Scientist: An aspartate sits on a helix of our target, a NUMOD4 domain-containing protein from Clostridium, and the starting nanobody lays the backbone of its CDR3 loop against it.

The target sequence is: MLLKIPGYNNYFLSDDGRVFNKDMKELKLRQFKNTSYVRLSKDGIRKTLSVNKLLFDIYNLQETHLPLGDDEIGVRYNYSHYFFTNKLRCYNVKTRRFLKPIIRNDYISYSLCINKRKTVVYPLNYLRSFFKEDNLCV

The starting nanobody is: QVQLQESGGGLVQAGGSLRLSCAASGSSISIYKMGWYRQAPGKEREFVAAIKSGGSTEYADSVKGRFTISRDNAKNTVYLQMNSLKPEDTAVYYCAVIFLFTGEPGYWGQGTQVTVSS

Modelled complex:
């Protein structure tokens, strides 16, 4: 699926995180830590945008398949098949199941398997970094 | 996909009041900044009001003090209370999701007509 990026009429985002210009040429992404960035031009001004944040803006409200509760939202972890929620749950899209949390020193974490590598991830830290303004206040 | 449906428009005399509603379906809007926009005939769509998930609000200068945006996240609904209406407020009013990271509006509703007679 390929959707126009709102406010950036010359650019398109696929649901797998690829970015295209108006000529359908795929743009090169910059990697920084576990996040991809793309540089887009709007009104003659170039802006650097997180692709995972663009995916959230454009595709989060397209997805209705997540078995989330009322007032619960999902944020994809780093282009993976895992979603964290604002209730600190973790949903695996491939298995269609919520993961059991690992509780350690009052912190919630999950062991994720991405590209055959297990990684322990702390959803609260990830979500705070993802949302600068603490928009996850319930 | 989220769908927004505006209601509550109509014909009202100048100085009167209306309350617009924007009901969202298909997805929760609780974390999103939500906005009201309006478009008068022959003019571009213009910003009216916005409300963040935490309740902080923002208004266009032309409506400040007269219009109040609010939200009820349990009902997945946003409201626009319009008081002291003027003929200049005549427009189609649209509800939109304001994207968190780009700041752009999207997922527009169909709109509801507000007509203010002198």
């Amino acid at each position: 699926m390929l959707l126009k990026i709102p406010g950036y009429n010359n650019y398109f985002l696929s649901d797998d995180g690829r970015v295209f210009n108006k000529d359908m040429k795929e743009l090169k992404l910059r990697q920084f830590k576990n996040t991809s960035y793309v540089r887009l031009s709007k009104d003659g001004i170039r802006k650097t945008l997180s692709v995972n944040k663009l995916l959230f803006d454009i595709y989060n409200l397209q997805e209705t398949h997540l078995p989330l509760g009322d007032d619960e939202i999902g944020v994809r972890y780093n282009y993976s098949h895992y979603f964290f929620t604002n209730k600190l749950r973790c949903y695996n899209v491939k298995t269609r199941r919520f993961l059991k949390p690992i509780i350690r020193n009052d912190y919630i974490s999950y062991s994720l398997c991405i590209n055959k590598r297990k990684t322990v991830v702390y959803p609260l830290n990830y979500l705070r970094s993802f949302f600068k303004e603490d928009n996850l206040c319930v | 996909q989220v769908q927004l449906q505006e209601s509550g428009g109509g014909l009202v005399q100048a100085g009167g009041s209306l309350r617009l509603s924007c009901a969202a379906s298909g997805s929760s809007i609780s974390i999103y900044k939500m906005g009201w926009y309006r478009q008068a005939p022959g003019k571009e769509r213009e910003f009216v009001a916005a409300i963040k998930s935490g309740g902080s609000t923002e208004y266009a200068d032309s409506v400040k003090g007269r219009f109040t945006i609010s939200r009820d996240n349990a009902k997945n609904t946003v409201y626009l209370q319009m008081n002291s209406l003027k003929p200049e407020d005549t427009a189609v009013y649209y509800c939109a999701v304001i994207f968190l990271f780009t700041g752009e509006p999207g997922y527009w509703g169909q709109g509801t007509q507000v007509t203010v007679s002198s």

What surrounds that aspartate?

Colleague: It is D57, numbering sequentially along each chain rather than by an antibody scheme. Nearby, the target offers the nonpolar side chains of P6, F56, I58 and L61, and a loop carries D71, E72 and I73. The binder meets this site with CDR3, CDR1 and its N-terminus. Every structure and outcome we discuss comes from computational prediction, not from measurement.

Scientist: The first trial changes the binder's F to N at position 101, in CDR3. What happens?

Colleague: It scores far below the starting design. F101 lies against target K53, F56, D57, F130 and F131, and its backbone hydrogen-bonds to D57. With asparagine, the binder cannot be placed reliably. A small polar amide is probably a poor substitute for a ring in such aromatic surroundings.

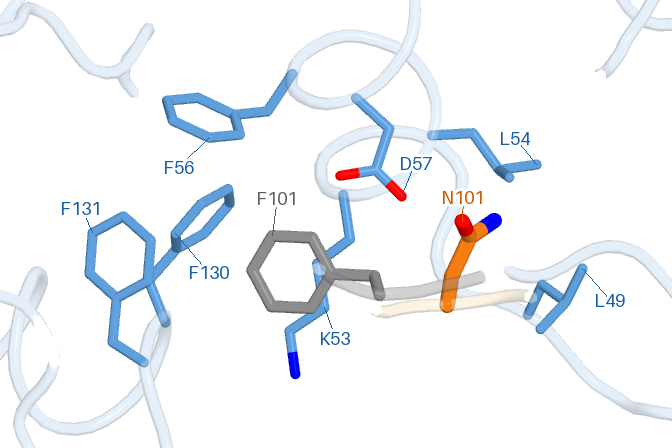
F to N at position 101 is laid onto the earlier pose, with the old side chain gray, the new one orange and target residues, including F56, D57 and F130, blue. Throughout, dashed lines are the polar contacts of just the one model drawn; only those that persist from model to model count as bonds in the text.

Scientist: What about E to R at position 104, further along CDR3?

Colleague: That is computed to be strongly unfavorable. E104 rests against target P6 and G7 and forms a salt bridge with K42. The variant's position is uncertain, but reversing the charge would plausibly turn attraction to that lysine into repulsion.

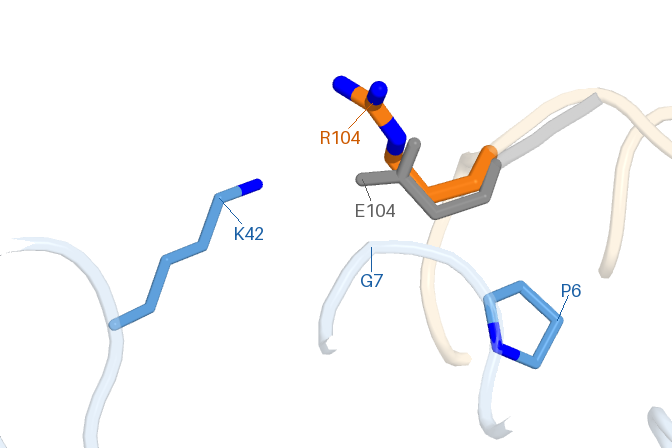
E to R at position 104 is shown with target P6, G7 and K42.

Scientist: And L to G at position 100?

Colleague: It is predicted to impair binding severely. L100 contacts target F56 while its backbone hydrogen-bonds to D57, and no dependable arrangement emerges with glycine. Removing the side chain may both uncover F56 and loosen the stretch of CDR3 that holds the aspartate.

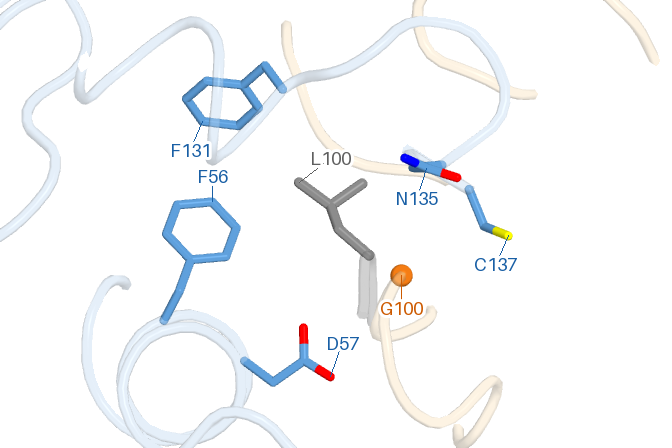
L to G at position 100 appears with target F56, D57 and F131.

Scientist: How does Y to W at position 107, at the end of CDR3, fare?

Colleague: It scores below the starting design. Y107 sits against target L61 and Q62, hydrogen-bonding to Q62 and to the backbone of I58. Tryptophan leaves the binder's placement unresolved. It is still aromatic, but it is bulkier and lacks the hydroxyl, so it probably cannot reproduce that fit.

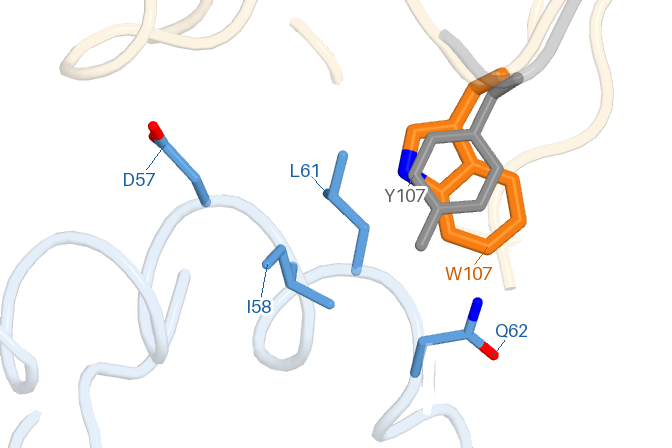
Y to W at position 107 is shown with target I58, L61 and Q62.

Scientist: What does F to R at position 101 do?

Colleague: The mutation is computed to be highly unfavorable. The complex is too uncertain to assign arginine any contacts. Despite its length, it likely suits the phenylalanine's aromatic neighbors poorly, and it would bring a positive charge near target K53.

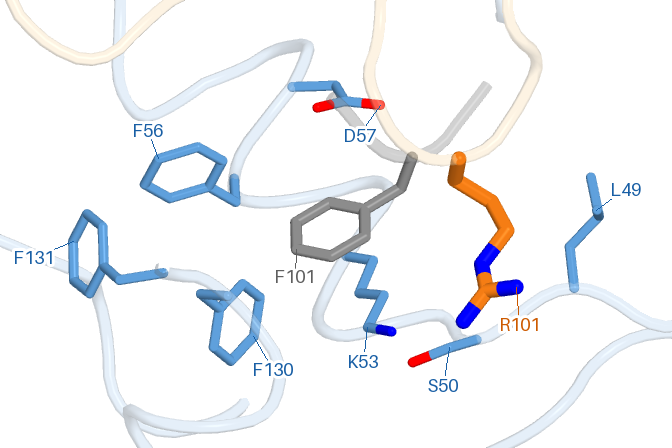
F to R at position 101 is drawn with target K53, F56, D57 and F130.

Scientist: In CDR1, what comes of Y to G at position 32?

Colleague: It is predicted to impair binding. Y32 touches target F56 and L61 and hydrogen-bonds to N60. Glycine has no side chain for either job, which may be why the variant finds no well-defined position.

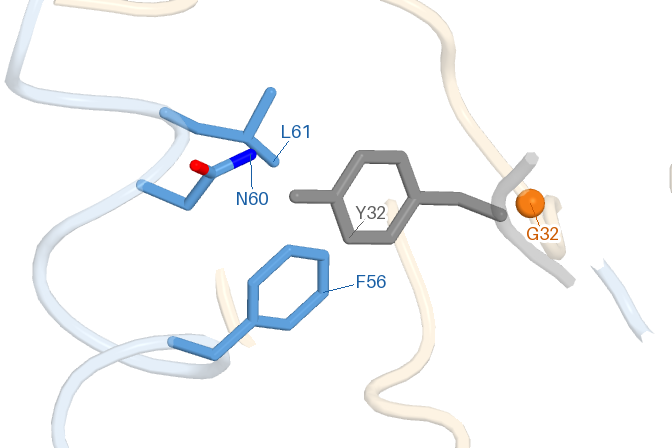
Y to G at position 32 is laid onto the earlier pose beside target F56, N60 and L61.

Scientist: Suppose F to M at position 101 comes together with T to S at position 102.

Colleague: The pair scores far below the starting design, which remains the running best. Both original residues hydrogen-bond to target D57 through their backbones, and the variant gives no trustworthy contacts to compare. Losing the ring would fit the other results at 101, but this trial cannot separate the mutations.

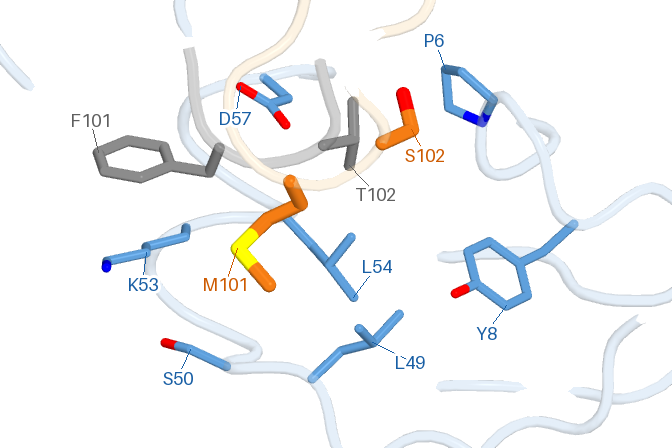
F to M at position 101 and T to S at position 102 appear with target P6, K53, L54 and D57.

Scientist: What about G to L at position 26, in CDR1, with G to K at position 54, in CDR2?

Colleague: Together they are computed to be favorable, and both enter the running best. L26 only grazes target T64, as the glycine does. Binder K54 brushes target N135, where glycine has no consistent partner. Such faint contacts do not explain the gain, and neither mutation can take the credit from this trial alone.

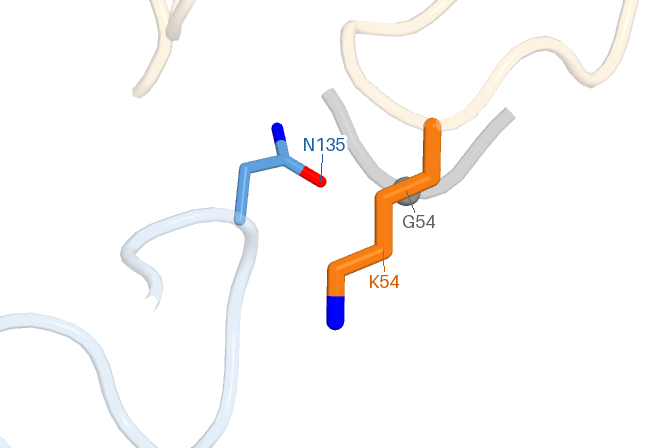
G to K at position 54 is shown with target N135.

Scientist: On that design, how does F to N at position 99, in CDR3, do?

Colleague: It scores far below the running best. F99 covers target P6, D57 and I58, whereas the asparagine variant cannot be positioned with confidence. The proline and isoleucine presumably need a broad nonpolar partner, which a short amide cannot supply.

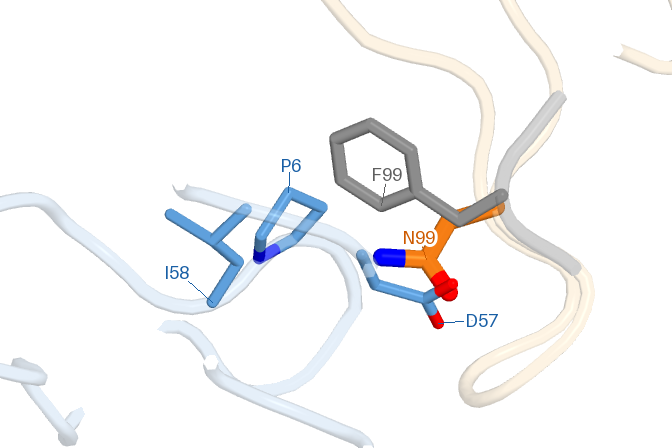
F to N at position 99 is laid onto the earlier pose with target P6, D57 and I58.

Scientist: And T to I at position 102?

Colleague: This is predicted to improve binding, and it is carried forward. Threonine offers only its backbone hydrogen bond to target D57. Isoleucine keeps that bond and nestles against target P6, L54, D57 and I58. Both residues branch at the beta carbon, so the swap likely preserves the loop's shape while covering more nonpolar surface. Elsewhere, binder L26 settles against target T64.

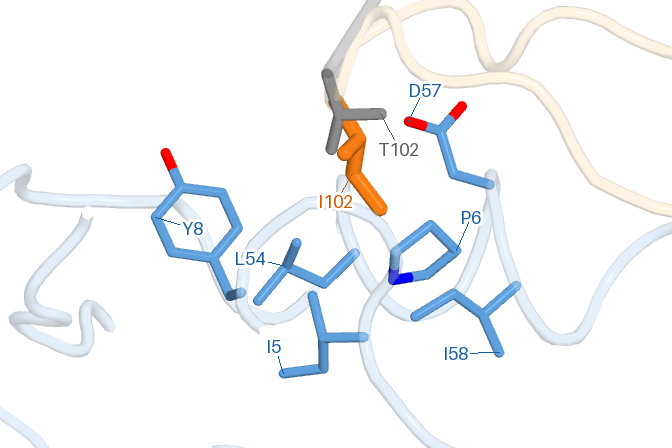
T to I at position 102 is drawn with target P6, L54, D57 and I58.

Scientist: What happens with K to G at position 54, restoring the original residue?

Colleague: Predicted binding is essentially unchanged, so the running best keeps K54. By now the lysine lies against target D134 and N135, and glycine gives up those contacts at no clear cost. That points to L26 as the likelier source of the earlier paired gain, although the design has changed since.

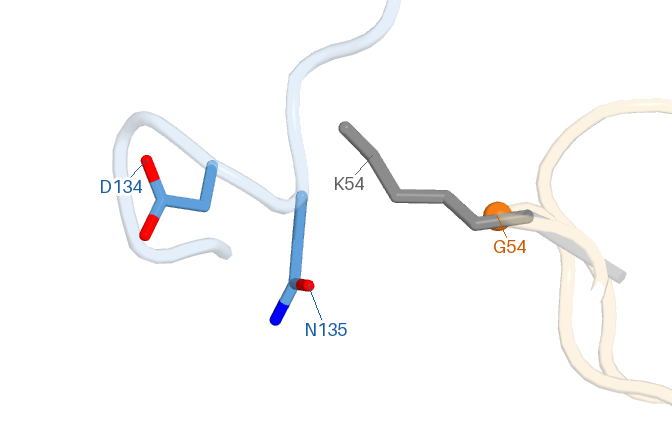
K to G at position 54 appears with target D134 and N135.

Scientist: Back in CDR1, what does I to G at position 31 do?

Colleague: The variant scores above the running best and replaces it. I31 contacts target F56, I73 and F131, while glycine merely skims I73. However, binder Y32 now reaches target I73, and the binder's framework residue N73 gains a hydrogen bond to target D71. The extra room or flexibility may let neighboring residues fit better.

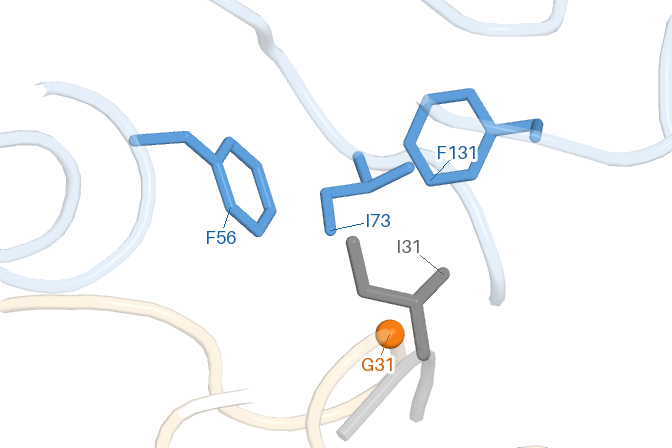
I to G at position 31 is shown with target F56, I73 and F131.

Scientist: How about Y to N at position 107?

Colleague: It is predicted to impair binding sharply. Asparagine keeps only a glancing contact with target L61, losing the tyrosine's packing and its hydrogen bonds to I58 and Q62. The backbone bond between binder V2 and target L61 also disappears. New hydrogen bonds from binder Q1 to target Q62 and from binder S27 to target L61 apparently do not compensate. Taken with the tryptophan result, this suggests that tyrosine's particular reach and hydroxyl matter.

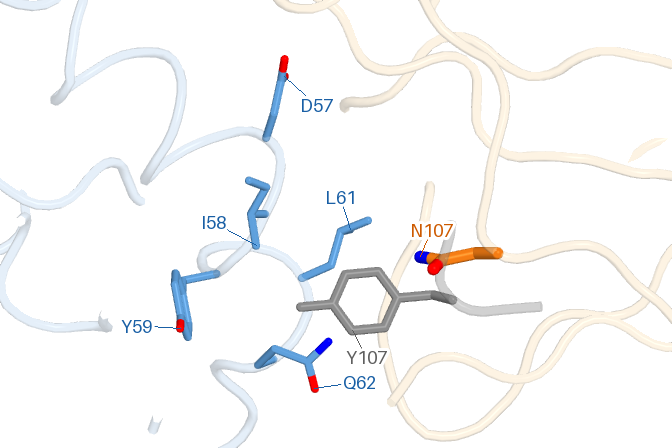
Y to N at position 107 is drawn with target I58, L61 and Q62.

Scientist: What comes of I to T at position 102, another return to the original?

Colleague: That is computed to be strongly unfavorable. Threonine keeps the backbone bond to target D57 and even adds a further hydrogen bond to it, but loses the packing against P6, L54, D57 and I58. Nonpolar coverage seems worth more here than the added polar contact, and I102 stays.

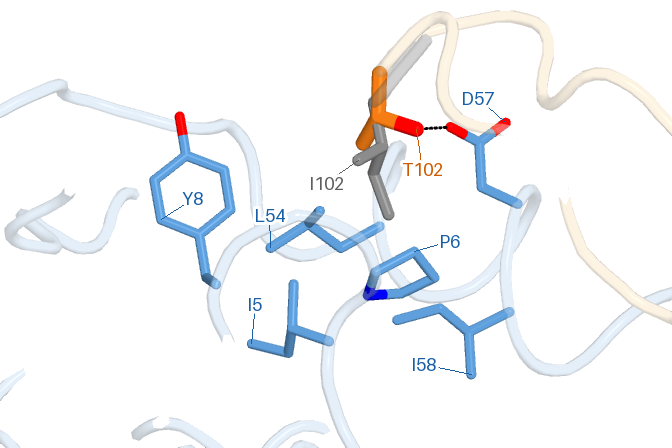
I to T at position 102 appears with target P6, L54, D57 and I58.

Scientist: And Y to L at position 32?

Colleague: It scores far below the running best. Leucine still meets target L61, but loses F56, I73 and the hydrogen bond to N60. Binder V2 also lets go of L61, and binder S27 loses its bond to the backbone of target E63. Since glycine is unfavorable too, I infer that the ring and hydroxyl help seat this whole edge of the interface.

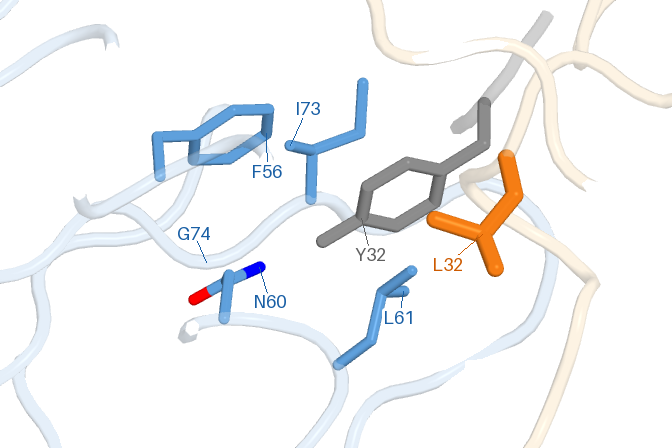
Y to L at position 32 is shown with target F56, N60, L61 and I73.

Scientist: What does S to L at position 30, also in CDR1, do?

Colleague: It is predicted to improve binding and is kept. Serine hardly reaches target D71 and E72, whereas leucine rests against both and against I73. Even acidic side chains have carbon stems, which, along with the isoleucine, probably give leucine a useful surface. The gain comes despite binder Y32 losing its contact with I73 and binder N73 losing its bond to D71.

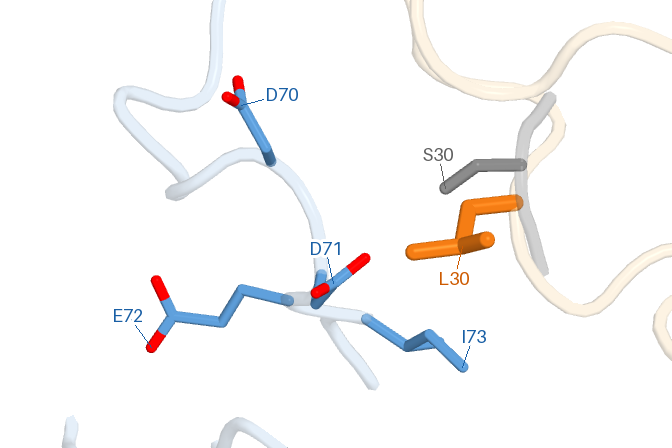
S to L at position 30 is drawn with target D70, D71, E72 and I73.

Scientist: Which design is best overall?

Colleague: The one from that trial, which scores far above the start and has a confidently predicted interface. It carries G to L at position 26, S to L at position 30, I to G at position 31, G to K at position 54 and T to I at position 102.

Its sequence is: QVQLQESGGGLVQAGGSLRLSCAASLSSILGYKMGWYRQAPGKEREFVAAIKSKGSTEYADSVKGRFTISRDNAKNTVYLQMNSLKPEDTAVYYCAVIFLFIGEPGYWGQGTQVTVSS

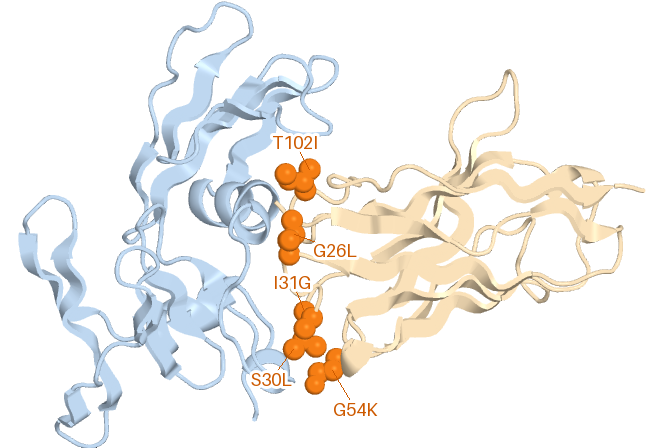
The whole final complex has the target in pale blue and the binder in pale orange, with side chains that differ from the start as orange spheres.

Scientist: So what does this target want from a binder?

Colleague: The predictions favor a CDR3 whose backbone at positions 100 to 102 hydrogen-bonds to target D57 while hydrophobic side chains cover the surface around it. Binder F99 and I102 face target P6 and I58, L100 faces F56, and the ring of F101 meets F56 and F130. Beside that core, they favor an acidic residue at 104 for target K42, and tyrosines at 32 and 107 that combine contact with target L61 with hydrogen bonding.

In CDR1, they favor leucine at 30 against the target's D71 to I73 loop, glycine at 31 and, less certainly, leucine at 26. Binder position 54 accepts lysine or glycine about equally. They argue against polar residues at 99, 101 and 102, glycine at 100, a positive charge at 104, and replacing either tyrosine, even with another hydrophobic residue.